The binder covers a largely hydrophobic surface of an SRPBCC domain-containing protein, where a helix bearing leucine, methionine, phenylalanine and arginine side chains lies beside a strand and loop with exposed backbone groups.

Target sequence: MQATEQTTIRWPEEFQPDRCAVHVRNELEIAAPASHVWSWLVHARLWPTYYDNSHNVVFVTDTDSSILRENTRFTWRTFDVNLQSQVREYVEGERIAWDARGLLGLYVYHAWLIIPRDEHNCLVITEEAQHGLPARMSKLFFPNRMYTQHQRWLEQLQLMAKQGLPSEK

Starting design, a helical minibinder of 75 residues: SEMTEEEKLKIYKKIRKEAKQYAKAYAKAGDEEALKETVEFLLATYDGQAKFGKPAQDLLDTADLVRNGNYDYDN

Predicted starting complex, target first:
């Protein structure tokens, strides 16, 4: 397998990237253990504390948890858009993906893959594909906004993962 | 690759036409917040078009129709 192996995101049929209005891929080699990155990533109630493009994370299922699991439904706001989201793929420590719906036909799939390199390093890949009017408008007027923000999310994950694990709060 | 002004205008018109269909549906459902967000989306498409010299009067006329409850979302 090559070091740049990119085919490991598992797309549902309706979100194959060549069928979507928007598709963005980011990656970062993170100088922290894969388990630390995973813990911060799935601890969705804490996203607003380190990723300032996320707000108002509310669990609809698993309401006594701060941590996403398979089939968790949750709502949140990102890019100034309200989303109703559900986890569709969950492989502990390795993969998480959710779809989401917003106004004006917005329908998205956001997937994450964490690949350990060694005890203290991992590669993190995140990709998102979108349908709907807001996606088509953003492609026309803000073609780099999602890429820029998702790269910032990766950088903030590295910062948090290097400092430790999330608390139960 | 860069799109021409005519190509951008065609995309604007299609996006606005579809957004008007959503506005009609949200208005019929009485979903005031969704309608408000849809109006803001429509105005943003007009702002984008105005950068190419289209006069703002269409935006003012549209805003007045929406405010007065007289906007025909089928147009």
């Amino acid at each position: 397998m090559q070091a740049t192996e990119q085919t490991t995101i598992r797309w549902p049929e309706e979100f194959q990237p060549d069928r979507c209005a928007v598709h963005v891929r980011n990656e970062l080699e993170i100088a922290a253990p894969a388990s630390h990155v995973w813990s911060w990533l799935v601890h969705a109630r804490l996203w607003p504390t380190y990723y300032d493009n996320s707000h108002n994370v509310v669990f609809v299922t698993d309401t006594d948890s701060s941590i996403l699991r398979e089939n968790t439904r949750f709502t949140w706001r990102t890019f100034d858009v309200n989303l109703q989201s559900q986890v569709r793929e969950y492989v502990e420590g390795e993969r998480i993906a959710w779809d989401a719906r917003g106004l004006l036909g917005l329908y998205v799939y956001h997937a994450w893959l964490i690949i350990p390199r060694d005890e203290h390093n991992c590669l993190v890949i995140t990709e998102e594909a979108q349908h709907g009017l807001p996606a088509r408008m953003s492609k026309l007027f803000f073609p780099n906004r999602m890429y820029t923000q998702h790269q910032r999310w990766l950088e903030q994950l590295q910062l948090m993962a290097k400092q430790g694990l999330p608390s139960e709060k | 690759s860069e799109m021409t002004e005519e190509e951008k205008l065609k995309i604007y018109k299609k996006i606005r036409k579809e957004a008007k269909q959503y506005a009609k549906a949200y208005a019929k459902a009485g979903d005031e917040e969704a309608l408000k967000e849809t109006v803001e989306f429509l105005l943003a498409t007009y702002d984008g078009q105005a950068k190419f010299g289209k006069p703002a009067q269409d935006l003012l006329d549209t805003a007045d129709l929406v405010r007065n409850g007289n906007y025909d979302y089928d147009n």

The binder's first two helices rest against target residues L133, R136, M137, L140 and F141 on the helix, and L103 to G105 on the strand and loop. Each variant is compared with the reference, the best design up to that point. All structures and binding outcomes here are computed, and none has been checked by experiment.

## Variant 1: position 22

Mutating Y to F at position 22 is predicted to diminish binding. In the starting design, this first-helix tyrosine lies against target L104, G105 and L133 and hydrogen bonds to the G105 backbone. Phenylalanine keeps the ring but lacks the hydroxyl, so the missing bond is a likely cause, although the variant cannot be placed reliably on the target.

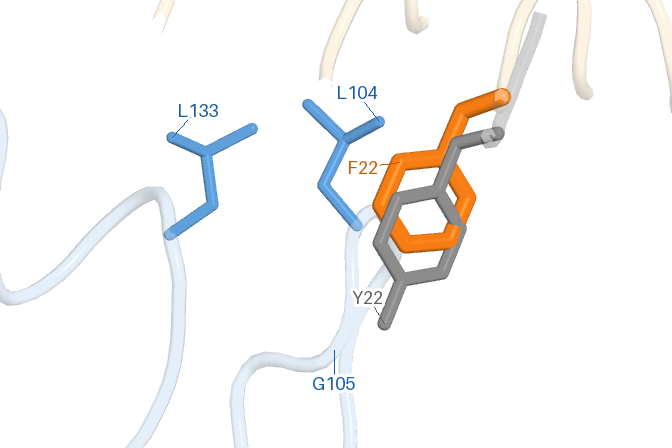
Y to F at binder position 22, with the old side chain in gray, the new one in orange and target L104, G105 and L133 in blue. In every panel, a dashed line is a polar contact in that particular model; the text follows the consensus of the predictions, so the two can differ.

## Variant 2: position 38

A change of T to I at position 38, in the second helix, diminishes predicted binding. The threonine sits against target L104, and no dependable bound structure emerges with isoleucine. A hydrophobic neighbor might seem to suit isoleucine, but the site may need threonine's smaller size or its hydroxyl.

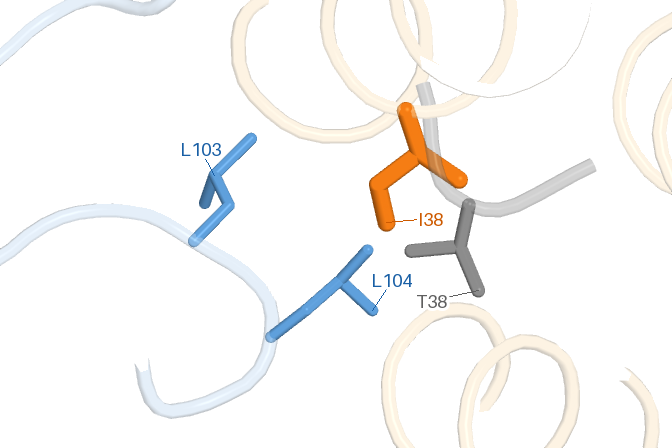
T to I at binder position 38, beside target L103 and L104.

## Variant 3: position 15

The mutation of I to W at position 15 is predicted to boost binding. From the first helix, isoleucine reaches only target M137, whereas tryptophan spreads across L133, R136, M137 and L140. Its broad ring probably buries more of the target helix.

Elsewhere, binder K8 meets target F141, binder Y12 meets target M137, and binder E37 forms a salt bridge with target R77. Binder Y22 leaves target L133, and binder Y26 and A34 leave target L103. This variant becomes the reference.

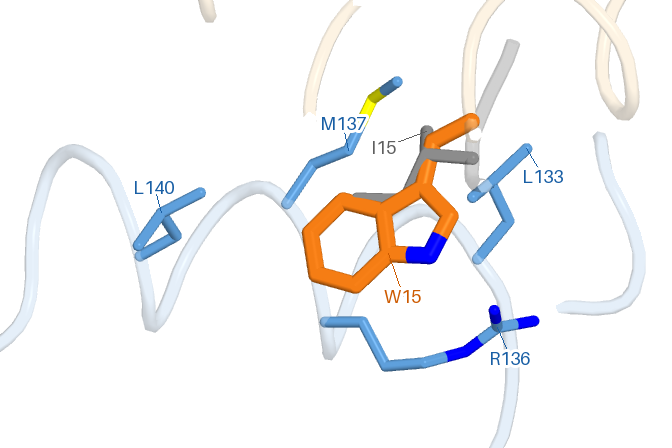
I to W at binder position 15, with target L133, R136, M137 and L140.

## Variant 4: position 18

Changing E to L at position 18 is expected to diminish binding sharply. The first-helix glutamate touches target L133 and forms a salt bridge with target R136. Leucine could supply nonpolar contact but cannot pair with the arginine, which may be why the variant has no convincing modelled complex.

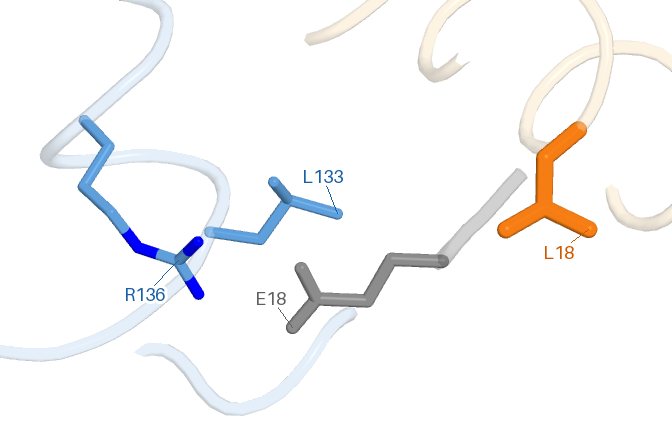
E to L at binder position 18, with the variant overlaid on the reference pose near target L133 and R136.

## Variant 5: position 45

With T to L at position 45, predicted binding stays about level. The second-helix threonine contacts target M137 and F141, while leucine keeps only F141 and the binder shifts. Binder Y26 and A34 regain target L103 and binder F41 gains target L133, but binder M3 and I11 lose target L140 and binder K8 loses F141. These changes appear to cancel, and the reference keeps threonine.

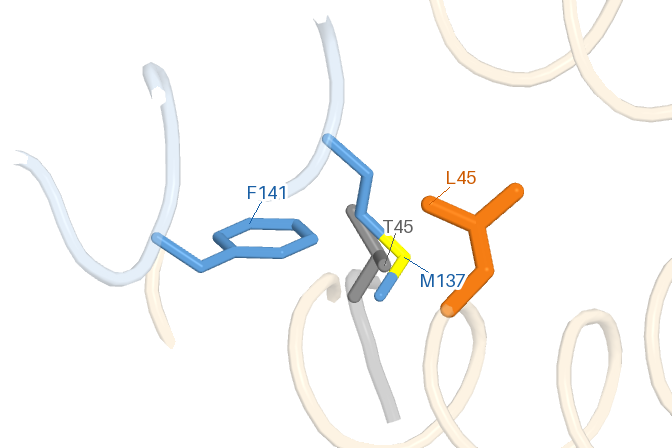
T to L at binder position 45, with the old binder overlaid on the new pose near target M137 and F141.

## Variant 6: position 18

The mutation of E to D at position 18 greatly diminishes predicted binding and leaves the binder's placement uncertain. Aspartate retains the charge but is one carbon shorter, perhaps too short to pair with target R136 while resting on target L133. Taken with the leucine result, this suggests that both charge and reach matter.

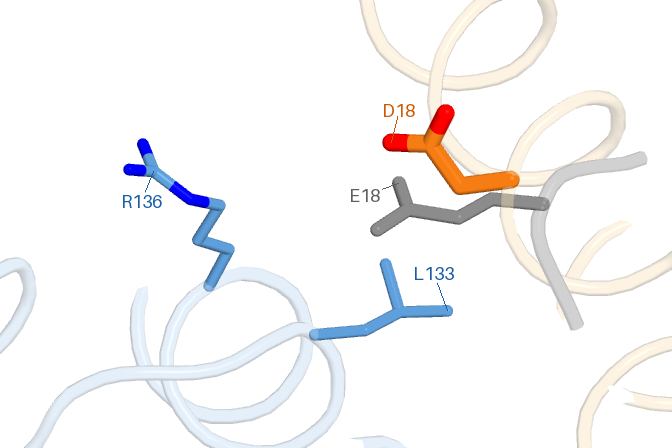
E to D at binder position 18, with target L133 and R136.

## Variant 7: position 15

Mutating W to E at position 15 is predicted to diminish binding. Glutamate still touches target R136 and M137 and adds a salt bridge to the arginine, but gives up target L133 and L140. Binder K8, E37 and L42 also lose contacts with target F141, N82 and M137, respectively. An extra charge pair apparently cannot replace the ring's coverage.

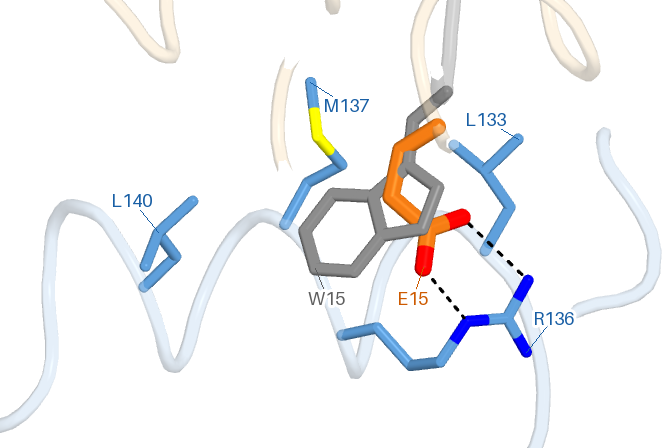
W to E at binder position 15, shown with target L133, R136, M137 and L140.

## Variant 8: position 46

A change of Y to K at position 46 is predicted to diminish binding severely. In the reference, this second-helix tyrosine leans on target F141. Lysine would exchange an aromatic partner for a charge beside that nonpolar ring, a plausible penalty, though there is no trustworthy structure of the variant complex to confirm it.

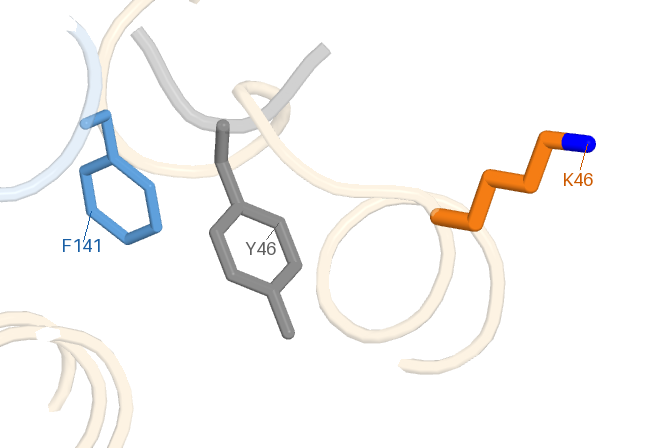
Y to K at binder position 46, with the variant superimposed on the reference pose near target F141.

## Variant 9: position 15

Predicted binding is essentially unchanged by W to Y at position 15. Tyrosine spans the same target residues as tryptophan: L133, R136, M137 and L140. Binder F52 gains target F141 as binder K8 loses it, and binder E37 and L42 lose contacts with target N82 and M137. Either large aromatic ring seems to serve here, and tryptophan is retained.

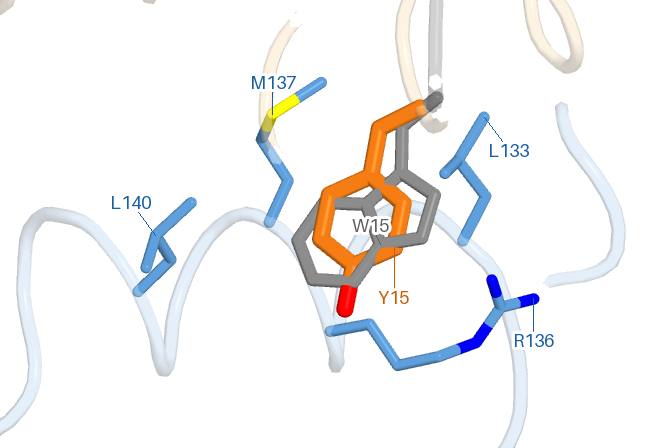
W to Y at binder position 15, alongside target L133, R136, M137 and L140.

## Variant 10: position 38

Changing T to D at position 38 strongly diminishes computed binding, and no bound arrangement is well supported. Aspartate would put a charge where threonine meets target L104, probably at a high cost in lost hydration. Since isoleucine also fares worse, the site appears to prefer a small, uncharged side chain.

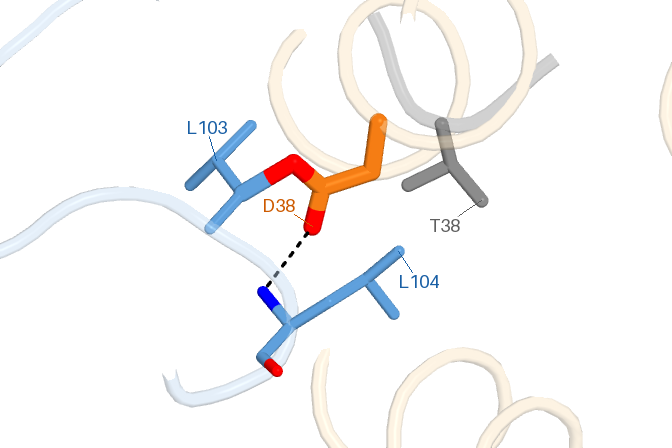
T to D at binder position 38, near target L103 and L104.

## Variant 11: position 12

The mutation of Y to F at position 12 makes little difference to predicted binding. Both rings reach from the first helix to target M137 and F141, and the only loss is between binder M3 and target L140. The hydroxyl looks dispensable here, in contrast to position 22. The reference stays as it is.

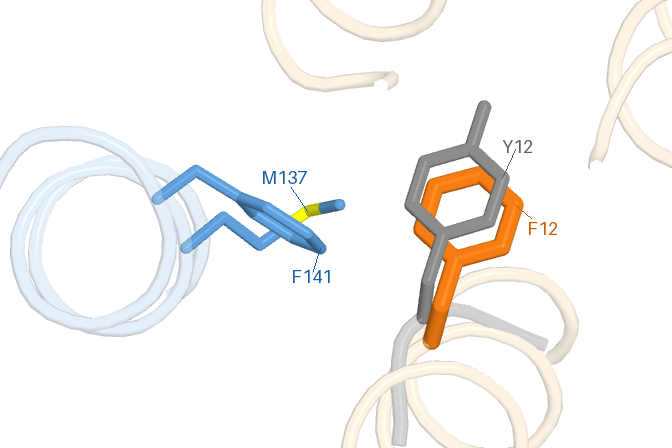
Y to F at binder position 12, with target M137 and F141.

## Variant 12: position 52

Mutating F to Q at position 52, in the second helix, is predicted to boost binding. Neither side chain holds a consistent contact with the target, so direct interactions do not explain the gain. Nearby, binder Q49 now rests on target F141 and hydrogen bonds to its backbone, while binder E37 loses its links to target R77, N82 and L103. The benefit may be indirect, and the mutation enters the reference.

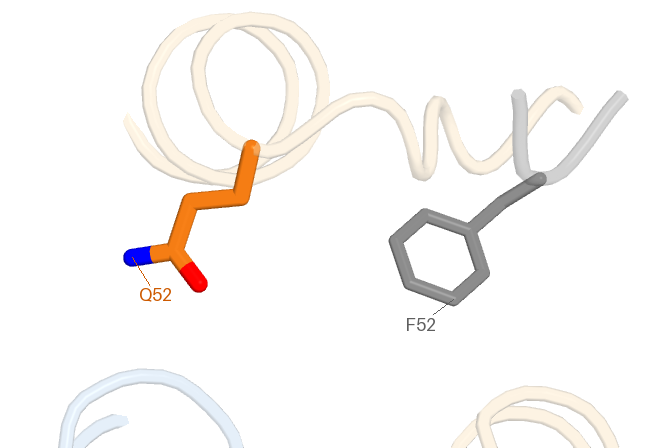
F to Q at binder position 52, with the old binder overlaid on the new pose and no target residue near enough to draw.

## Variant 13: position 58

A change of D to F at position 58 greatly boosts predicted binding. The aspartate, in the third helix, has no lasting contact with the target, whereas phenylalanine settles against target M137 and F141. Binder A56 and L59 also gain F141 and M137, respectively.

Bringing the third helix onto this hydrophobic patch appears to outweigh the losses, in which binder M3 and I11 leave target L140 and binder Y12 leaves target M137. The mutation is carried forward.

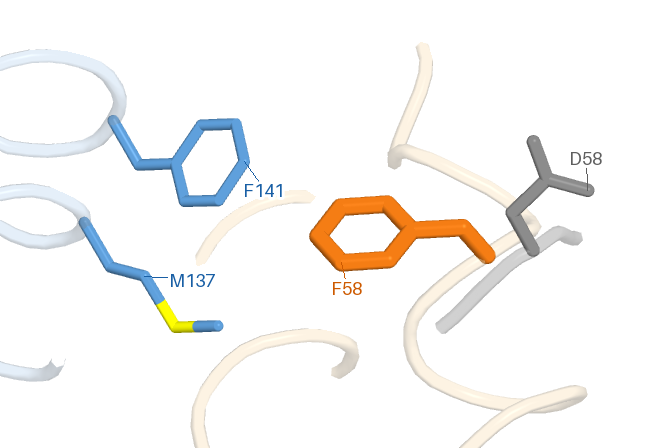
D to F at binder position 58, with target M137 and F141.

## Variant 14: position 9

With L to Q at position 9, binding is expected to remain much the same. Neither residue engages the target steadily from this first-helix site, which probably explains why a polar side chain is tolerated. The reference keeps leucine.

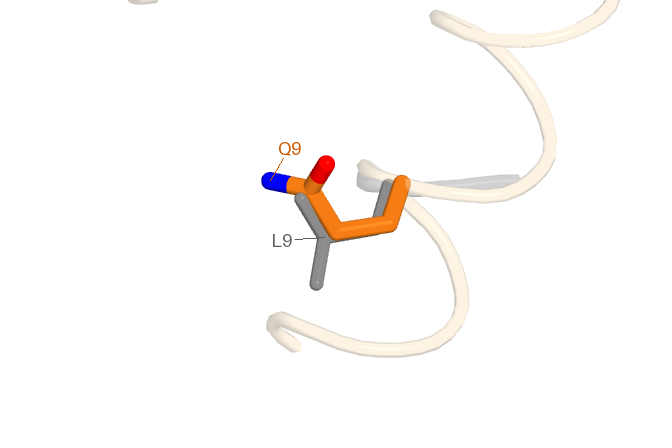
L to Q at binder position 9, with no target residue close enough to show.

## Variant 15: position 28

Changing K to E at position 28 has no appreciable effect on predicted binding. The charge on this first-helix residue is reversed, but neither lysine nor glutamate has a stable partner on the target. The mutation is not adopted.

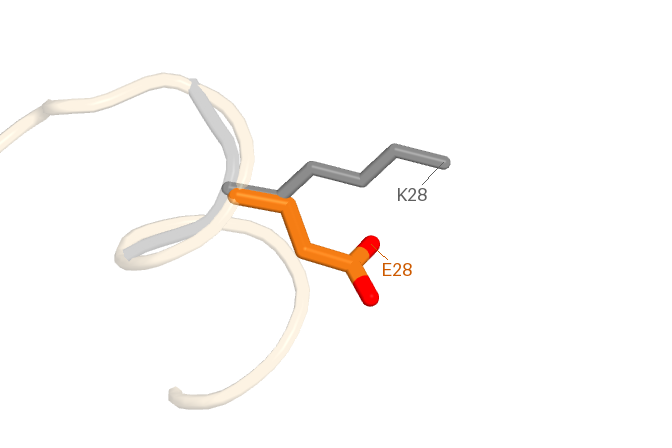
K to E at binder position 28, with no target residue within drawing range.

## The best design and the target's preferences

The best design is variant 13, which combines I to W at position 15, F to Q at position 52 and D to F at position 58. Its interface is modelled with confidence, and its predicted binding is far better than that of the starting design.

Final sequence: SEMTEEEKLKIYKKWRKEAKQYAKAYAKAGDEEALKETVEFLLATYDGQAKQGKPAQFLLDTADLVRNGNYDYDN

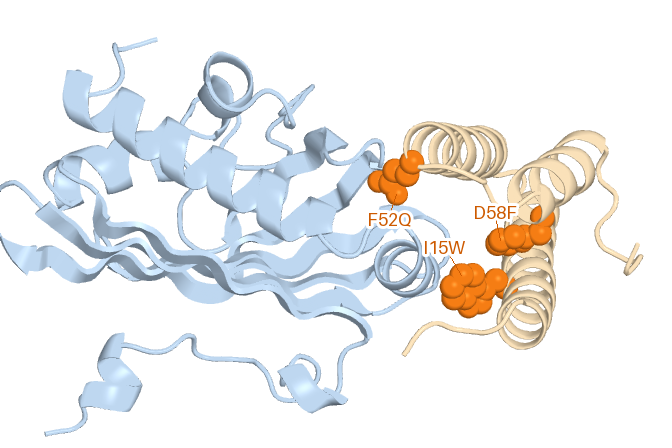
The whole final complex, with the target in pale blue, the binder in pale orange and side chains that differ from the start as orange spheres.

The predictions favor broad aromatic coverage of the target helix. Binder position 15 does best with tryptophan or tyrosine across target L133, R136, M137 and L140, and position 58 with phenylalanine against target M137 and F141. In the final model, binder Y12, A56 and L59 add to this patch, and binder F41 bridges target V81, L103, L104, P134 and M137. Binder T45, Q49 and Q52 reach target F142, a contact that Q52 does not show when first introduced.

Around this core, the predictions favor specific polar side chains on the binder: glutamate at position 18 to reach target R136, tyrosine at position 22 beside target L104 and G105, and a small, neutral threonine at position 38 against L104. The Y22 hydrogen bond is absent from the final model, so its role there is less certain, while binder Y26 still bonds to the target L104 backbone.

The predictions disfavor shortening or neutralizing binder E18, removing the hydroxyl at position 22, enlarging position 38, and introducing charge against the hydrophobic surface at positions 15, 38 or 46. Positions 9 and 28, which lack steady target contacts, accept the polar mutations tried.